User: How does a nanobody grip a surface where greasy and aromatic side chains lie among lysines, arginine and glutamates? My target is a predicted Fe-Mo cluster-binding protein of the NifX family, from Eubacteriales.

Target: MDDGFKIAVASSDGVVINKHFGKSRVFRIYSVDEDERVHFEEVRHVTPVCEGGEHDEDRLDQNLQELSDCRYLLVARIGSEAYLRAEHYGIESYELPGLIDESIDRLIKFIKIQNLFTKKG

Starting nanobody: EVQLVESGGGLVQPGGSLRLSCTTSTSLSGLDILGWYRQAPGKQRELVASIFGDVILKYADSMKGRFTISRDNARNTVFLEMNNLTTEDTAVYYCNAIKLISDTDIDVYWGQGTQVTVSS

This is the structural model for those sequences.
């Protein structure tokens, strides 16, 4: 496998990150290669975890399994239960509403700094 | 060189609250990550909370909901509000700042620490 990783994005319009994780019907998947170049991959359709304000734990797991190849999840909002459950699937969640391109760039810079800090101490 | 000066530590009873402050010698907007770490006797320094710019917040799992990191750009100050303190929160708390210098290098700055003691 290459050194790249995938980002799932909760966006209704492909322009902005604008959806609560539990209310999302689609996730847009982006890949980041080892040169930090970003590529749009696909849209994945799901049944929302929170239908009419109700929470379904089986649906939460199903949606997270659908995203389990992604290392990062960008949303407008995510509840603490979903956040912690996503970490069990190896998914780091971030609330980064706004333009998709800008939010992904901020995440990449943050990851770079974190990796360098781990090496330096 | 960036200097970080912590204040606000002290002795507090269990269930109490403290607010720590960290004043930086430069604008906060020139620093990429600002954070708080702590070190209890005989333990390794551990993350408490950090903020990337003004958008990405990270908390250690055990502190989420009890501790809040925030920043005041006008006063070059980073805060840690600590609530519902227990004796397990007793530690030296360190302010931290990180600046990306290049694709392969960062500068890391630490304050000298402020003692927080939770005891009845």
């Amino acid at each position: 496998m290459d050194d790249g990783f995938k980002i799932a994005v909760a966006s209704s319009d492909g322009v902005v990150i604008n959806k609560h994780f539990g209310k999302s019907r689609v996730f847009r998947i982006y890949s980041v290669d080892e040169d930090e170049r970003v590529h749009f991959e696909e849209v994945r359709h799901v049944t929302p975890v929170c239908e009419g304000g109700e929470h379904d734990e089986d649906r939460l797991d199903q949606n997270l399994q659908e995203l389990s190849d992604c290392r990062y999840l960008l949303v407008a909002r995510i509840g603490s239960e979903a956040y912690l459950r996503a970490e069990h699937y190896g998914i780091e969640s971030y609330e980064l509403p706004g333009l998709i391109d800008e939010s992904i760039d901020r995440l990449i810079k943050f990851i770079k700094i974190q990796n360098l800090f781990t090496k330096k101490g | 060189e960036v200097q970080l000066v912590e204040s606000g530590g002290g002795l507090v009873q269990p269930g109490g609250s403290l607010r720590l402050s960290c004043t930086t010698s430069t604008s906060l907007s020139g620093l990429d990550i600002l954070g708080w770490y702590r070190q209890a006797p005989g333990k390794q320094r551990e993350l408490v909370a950090s903020i990337f710019g003004d958008v990405i917040l990270k908390y250690a799992d055990s502190m989420k909901g009890r501790f809040t990191i925030s920043r005041d750009n006008a006063r070059n100050t980073v805060f840690l509000e600590m609530n519902n303190l227990t004796t397990e929160d007793t530690a030296v708390y360190y302010c931290n700042a990180i600046k990306l210098i290049s694709d392969t290098d960062i500068d890391v700055y630490w304050g000298q620490g402020t003692q927080v003691t939770v005891s009845s």

Model: It has to cover the nonpolar groups of this largely helical site while leaving the charges with water or a partner. Every structure and effect on binding here comes from computation, not experiment. Numbering is sequential along each chain, not an antibody scheme. Each mutant is built on and compared with the template, the best design so far.

User: The binder's Phe52, in CDR2, rests against target Arg106, Lys109 and Phe110, and its Leu100, in CDR3, against target Lys109, Lys112 and Ile113. Is binding diminished in the F52T, L100M mutant?

Model: Yes, predicted binding is diminished. Met100 keeps the same partners and binder Lys64 gains a hydrogen bond to the backbone of target Ile78, but Thr52 only grazes Phe110. Losing the ring is the likelier cause, though the substitutions are not separated.

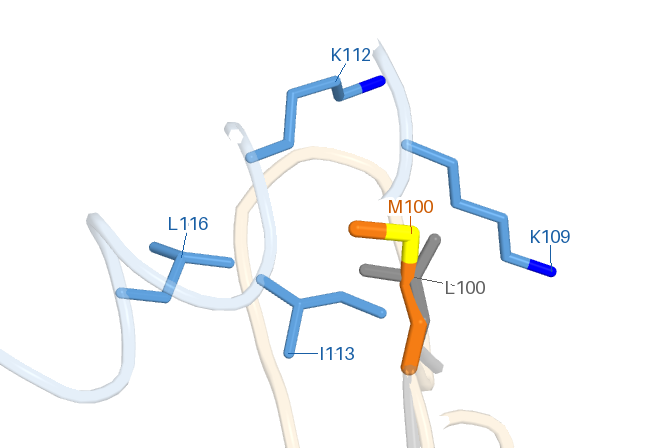
L100M is shown with the old side chain gray, the new one orange, and target Lys109, Lys112, Ile113 and Leu116 blue. These views use one predicted model apiece and draw its polar contacts as dashes; only those that persist from model to model count as bonds in the text.

User: Asp105 in CDR3 forms a salt bridge with target Lys120. Would ordering D105T give me a better binder?

Model: No, an equivalent one is predicted, so the template stays. Thr105 gives up the bridge and just brushes target Leu116. The ion pair may be worth little because water competes for both charges.

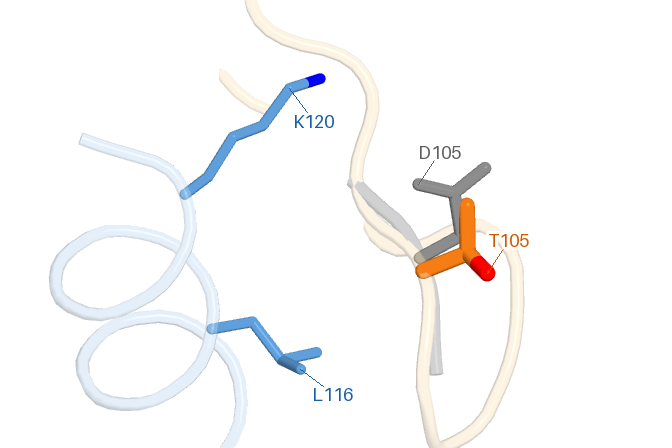
D105T is shown beside target Leu116 and Lys120.

User: F52M replaces the ring lying on target Arg106, Lys109 and Phe110, while D105P removes the bridge to target Lys120. Is binding gained or reduced?

Model: Greatly reduced, in the prediction. No reliable pose emerges, so contacts cannot explain it. Methionine lacks a flat face and proline may distort CDR3; either could contribute.

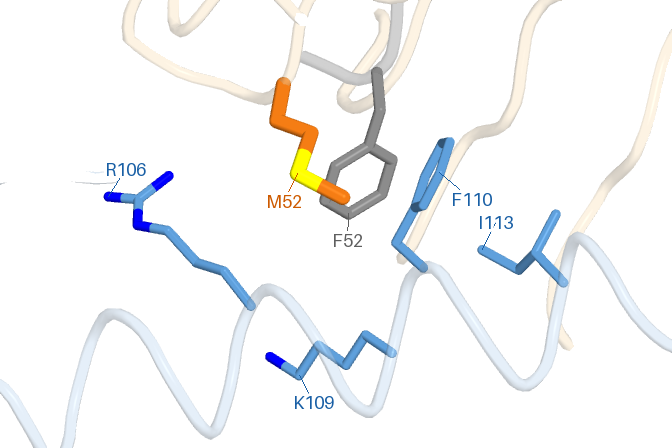
F52M is shown with target Arg106, Lys109, Phe110 and Ile113.

User: The binder's Ile106, in CDR3, touches target Leu116, Phe117 and Lys120, with a backbone hydrogen bond to that lysine. Is binding diminished in I106R?

Model: Yes, computed binding is sharply diminished, and the nanobody's placement becomes uncertain. Plausibly, a long, positively charged side chain suits neither the nonpolar patch nor the lysine beside it.

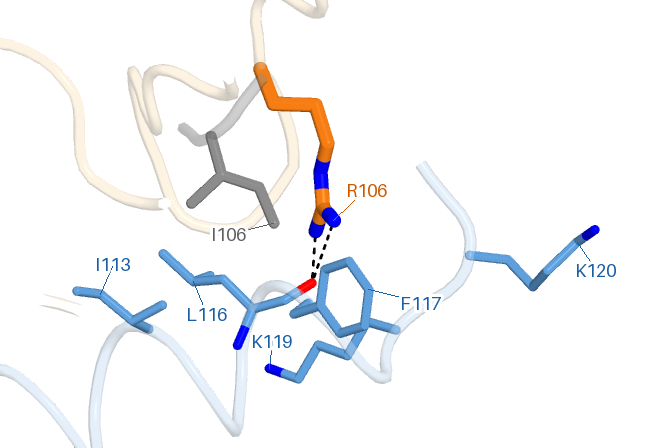
I106R is shown near target Ile113, Leu116, Phe117 and Lys120.

User: Would ordering F52R, exchanging the ring against target Arg106, Lys109 and Phe110 for arginine, give me a better binder?

Model: No, a far worse binder is predicted, with no dependable pose to inspect. A reasonable inference is that arginine sacrifices aromatic packing while bringing positive charge to two positive neighbours.

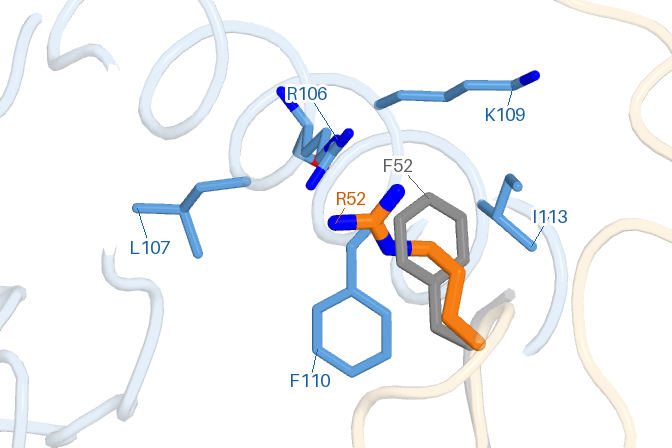
F52R is laid onto the template's pose beside target Arg106, Lys109, Phe110 and Ile113.

User: Asp103 in CDR3 pairs with target Lys112. Is binding gained or reduced with D103Y?

Model: Neither; modelled binding is about unchanged, and the substitution is not kept. Tyr103 lies against target Glu36 and Lys112, so new packing may offset the lost salt bridge, or neither may matter much.

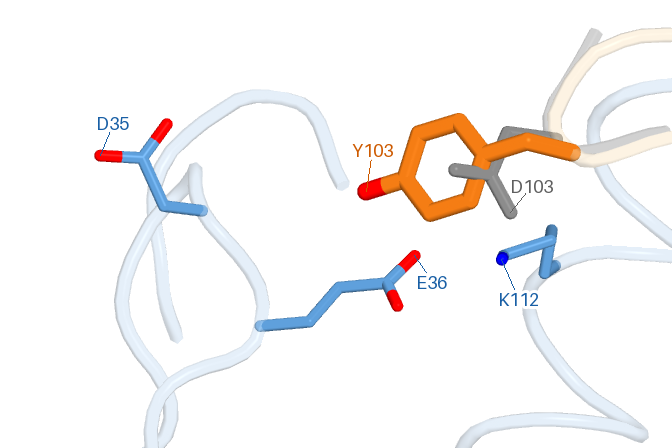
D103Y is shown with target Asp35, Glu36 and Lys112.

User: Is binding diminished in I106T, which replaces the isoleucine touching target Leu116, Phe117 and Lys120?

Model: Yes, it is predicted to fall. Thr106 retains Leu116 and the backbone hydrogen bond, but no longer packs against Phe117 or Lys120. Its hydroxyl is probably a poor match for these greasy surroundings.

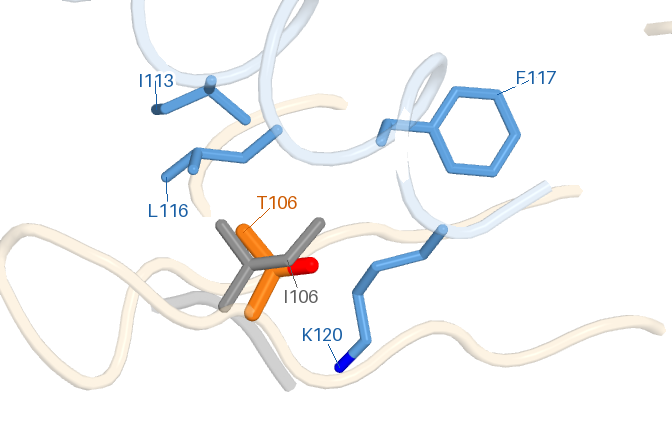
I106T is shown with target Ile113, Leu116, Phe117 and Lys120.

User: D103N neutralizes the partner of target Lys112, and I106R changes the residue on target Leu116, Phe117 and Lys120. Would ordering both give me a better binder?

Model: No, a much worse one is expected, and its pose is unresolved. I106R does similar damage alone, so there is no need to blame the asparagine.

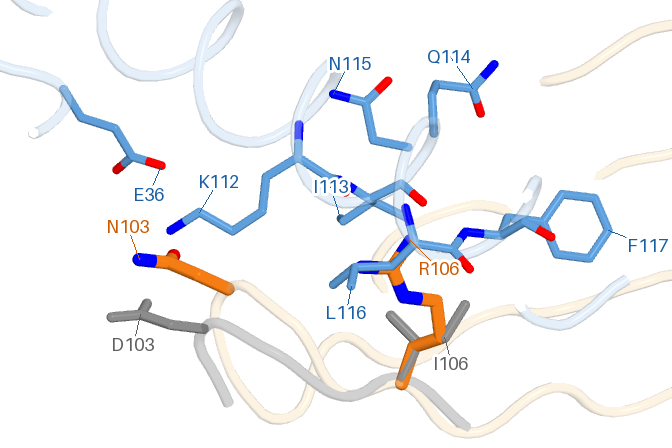
I106R and D103N are laid onto the template's pose near target Glu36, Lys112, Leu116 and Phe117.

User: Ile33 in CDR1 contacts target Phe110 and Ile113, while Asp54 in CDR2 has no consistent target partner. Is binding gained or reduced with I33V plus D54E?

Model: Neither; the prediction is about level, and the starting design remains the template. Val33 keeps only Ile113, and Glu54 also finds no lasting partner. Binder Phe52 now reaches target Ile113 and binder Lys58 bridges to target Glu92, perhaps compensating for the shorter side chain.

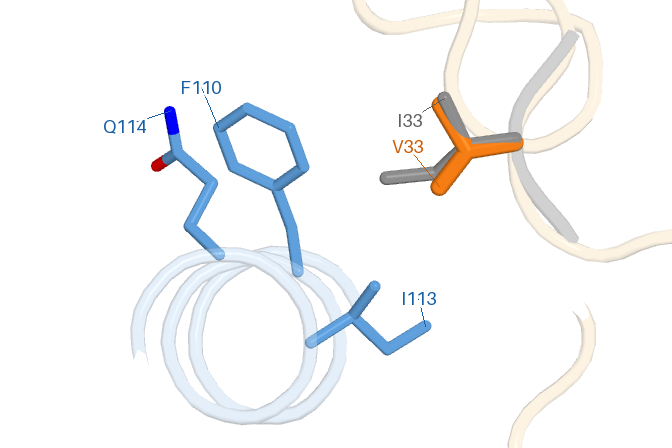
I33V is shown with target Phe110, Ile113 and Gln114.

User: The binder's Leu100 lies among target Lys109, Lys112 and Ile113. Is binding diminished in L100K?

Model: No; predicted binding is enhanced, and this becomes the template. Lys100 packs only against Ile113. Binder Asp32 and Asp103 lose their bridges to target Lys109 and Lys112, and binder Ile98 leaves Ile113. Meanwhile, in CDR2, Val55 and Ile56 reach target Arg106, and Lys58 pairs with target Glu92. Local chemistry does not explain a gain from placing lysine among lysines; the nanobody may instead settle in a way that favors CDR2.

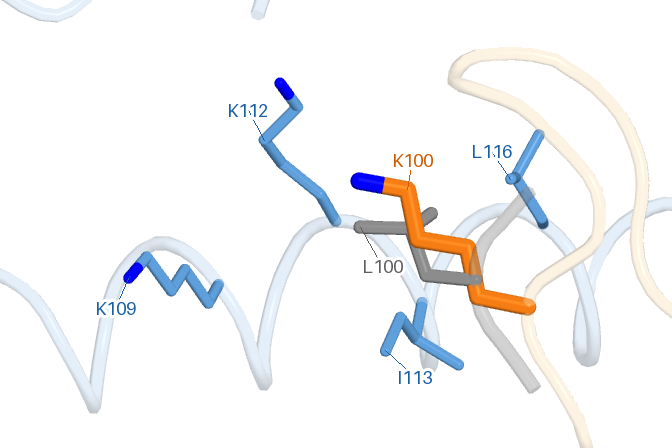
L100K is shown with target Lys109, Lys112, Ile113 and Leu116.

User: In this template, binder Leu57 skims target Tyr94, and binder Ile106 touches target Leu116 and Phe117. Would ordering L57K with I106V give me a better binder?

Model: Yes, a better binder is predicted, and both join the template. Lys57 still only skims Tyr94. Val106 keeps Leu116, loses Phe117 and makes a backbone hydrogen bond to target Lys120, which also pairs with binder Asp105. Binder Phe52 gains target Ile113, while binder Val55 and Lys64 lose packing against target Arg106 and Ile78, respectively.

Neither substitution can take sole credit. Still, valine and threonine are similar in shape and make the same contacts here, suggesting that threonine's drawback is polarity rather than size.

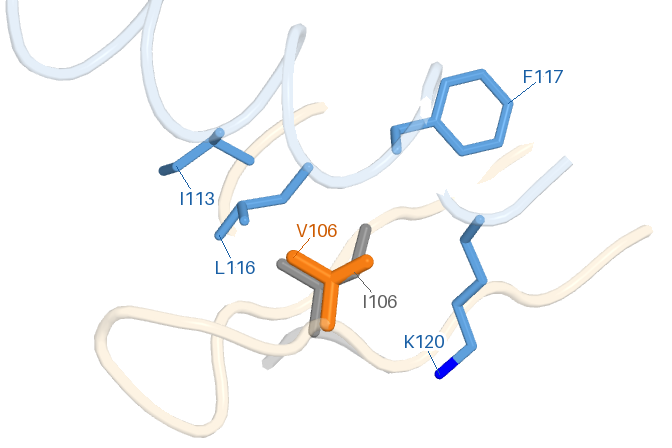
I106V is shown with target Ile113, Leu116, Phe117 and Lys120.

User: Ile56 in CDR2 nestles among target Tyr94, Leu96, Arg106 and Phe110. Is binding gained or reduced with I56L?

Model: Gained, as modelled, and the substitution is carried forward. Leu56 keeps those partners and adds target Leu107, while binder Phe52 and Val55 regain target Arg106. Moving the branch one carbon outward probably fits this hydrophobic hollow better without adding bulk.

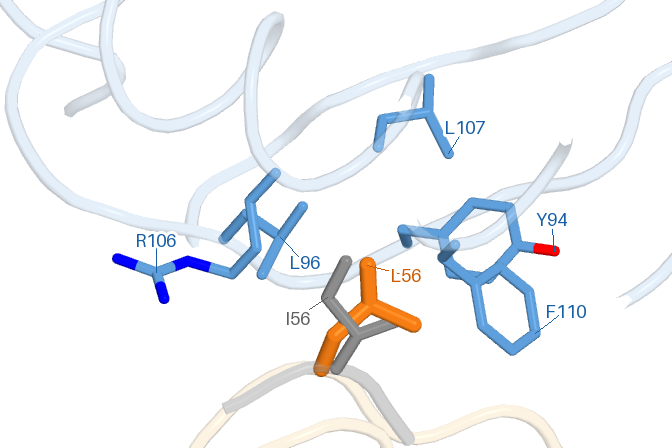
I56L is shown with target Tyr94, Leu96, Arg106, Leu107 and Phe110.

User: Binder Phe52 now covers target Arg106, Lys109, Phe110 and Ile113, and binder Lys100 touches Ile113 near the like charge of target Lys112. Is binding diminished with F52L and K100L together?

Model: Yes, computed binding is diminished, so the template stands. Leu52 loses Ile113, while Leu100 keeps it without the repulsion. Binder Asp32 regains its bridge to Lys109 and binder Ile33 reaches target Gln114, but binder Asp61 trades packing against target Glu87 for a like-charge encounter. Either removing the ring or undoing the helpful L100K could be responsible.

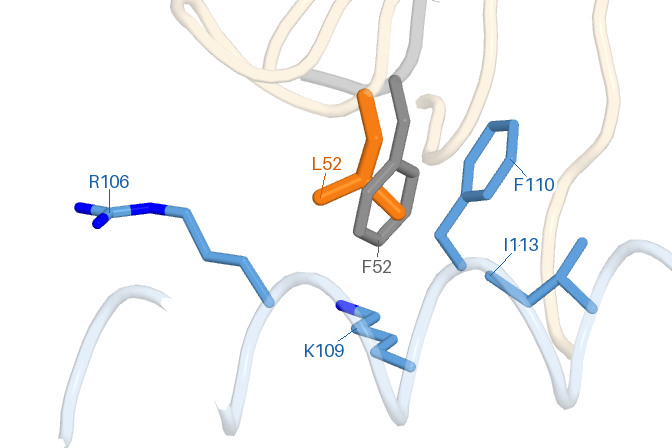
F52L is shown with target Arg106, Lys109, Phe110 and Ile113.

User: Binder Val55 leans on target Arg106, and binder Tyr59 makes a backbone hydrogen bond to target Tyr83. Would ordering V55F with Y59V improve my binder?

Model: No, a worse binder is predicted. Val59 preserves the backbone bond, but Phe55 leaves Arg106 and hardly meets target Leu96. Binder Lys64 loses its hydrogen bond to target Ile78 and its bridge to target Glu95, while binder Asp61 leaves Tyr83 and sits near negatively charged target Glu87. Either size change might unsettle this stretch of the interface.

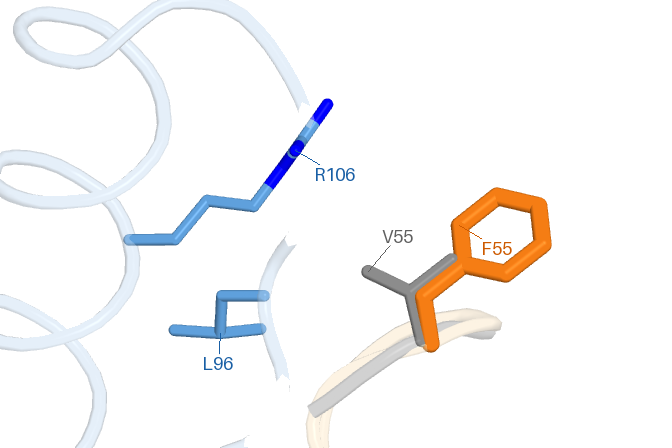
V55F is shown beside target Leu96 and Arg106.

User: F52Y adds a hydroxyl to the ring on target Arg106, Lys109, Phe110 and Ile113. Is binding gained or reduced?

Model: Neither; predicted binding is essentially unchanged, and the template keeps phenylalanine. Tyr52 holds the same partners, although binder Asp61 loses touch with target Tyr83. The shared aromatic ring seems to be what this position needs.

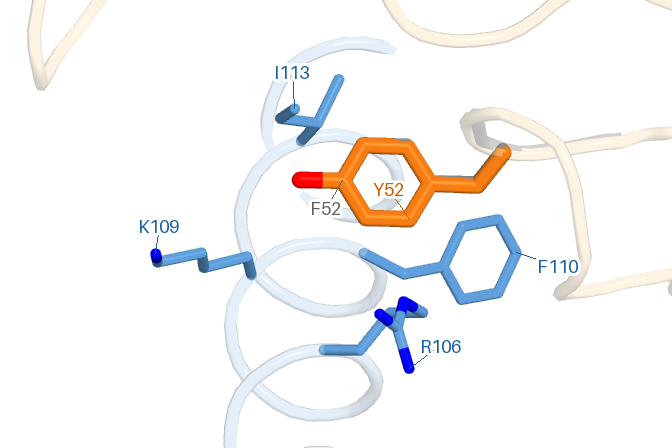
F52Y is shown with target Arg106, Lys109, Phe110 and Ile113.

User: Which design is best overall?

Model: The one carrying I56L, L57K, L100K and I106V. Its interface is confidently modelled, and its predicted binding is far better than that of the starting nanobody.

Sequence: EVQLVESGGGLVQPGGSLRLSCTTSTSLSGLDILGWYRQAPGKQRELVASIFGDVLKKYADSMKGRFTISRDNARNTVFLEMNNLTTEDTAVYYCNAIKKISDTDVDVYWGQGTQVTVSS

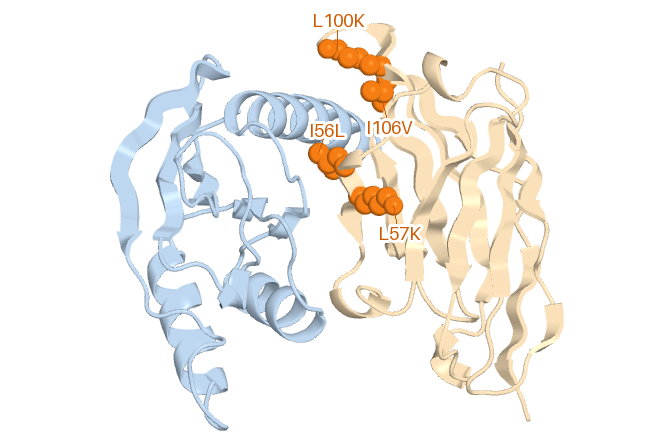
The whole final complex is shown with the target pale blue, the binder pale orange, and side chains that differ from the start as orange spheres.

User: What does this target want from a binder?

Model: The predictions favor a nonpolar core with polar contacts around it. In CDR2, that means an aromatic ring at 52 against target Phe110 and Ile113, and leucine at 56 reaching target Leu107. In CDR3, it means valine or isoleucine at 106 beside target Leu116, and lysine over leucine at 100, perhaps for indirect reasons.

Binder Tyr37, Ile98, Val108 and Trp110 surround target Phe117, while binder Lys58 and Lys64 pair with target Glu92 and Glu95, though no mutant tests these positions. The salt bridges from binder Asp103 and Asp105 each look dispensable in the starting design.

The predictions disfavor arginine at binder position 52 or 106, and threonine at 106. Other nonaromatic residues at 52, proline at 105 and the V55F, Y59V pair also warrant caution, although that evidence comes only from combined substitutions.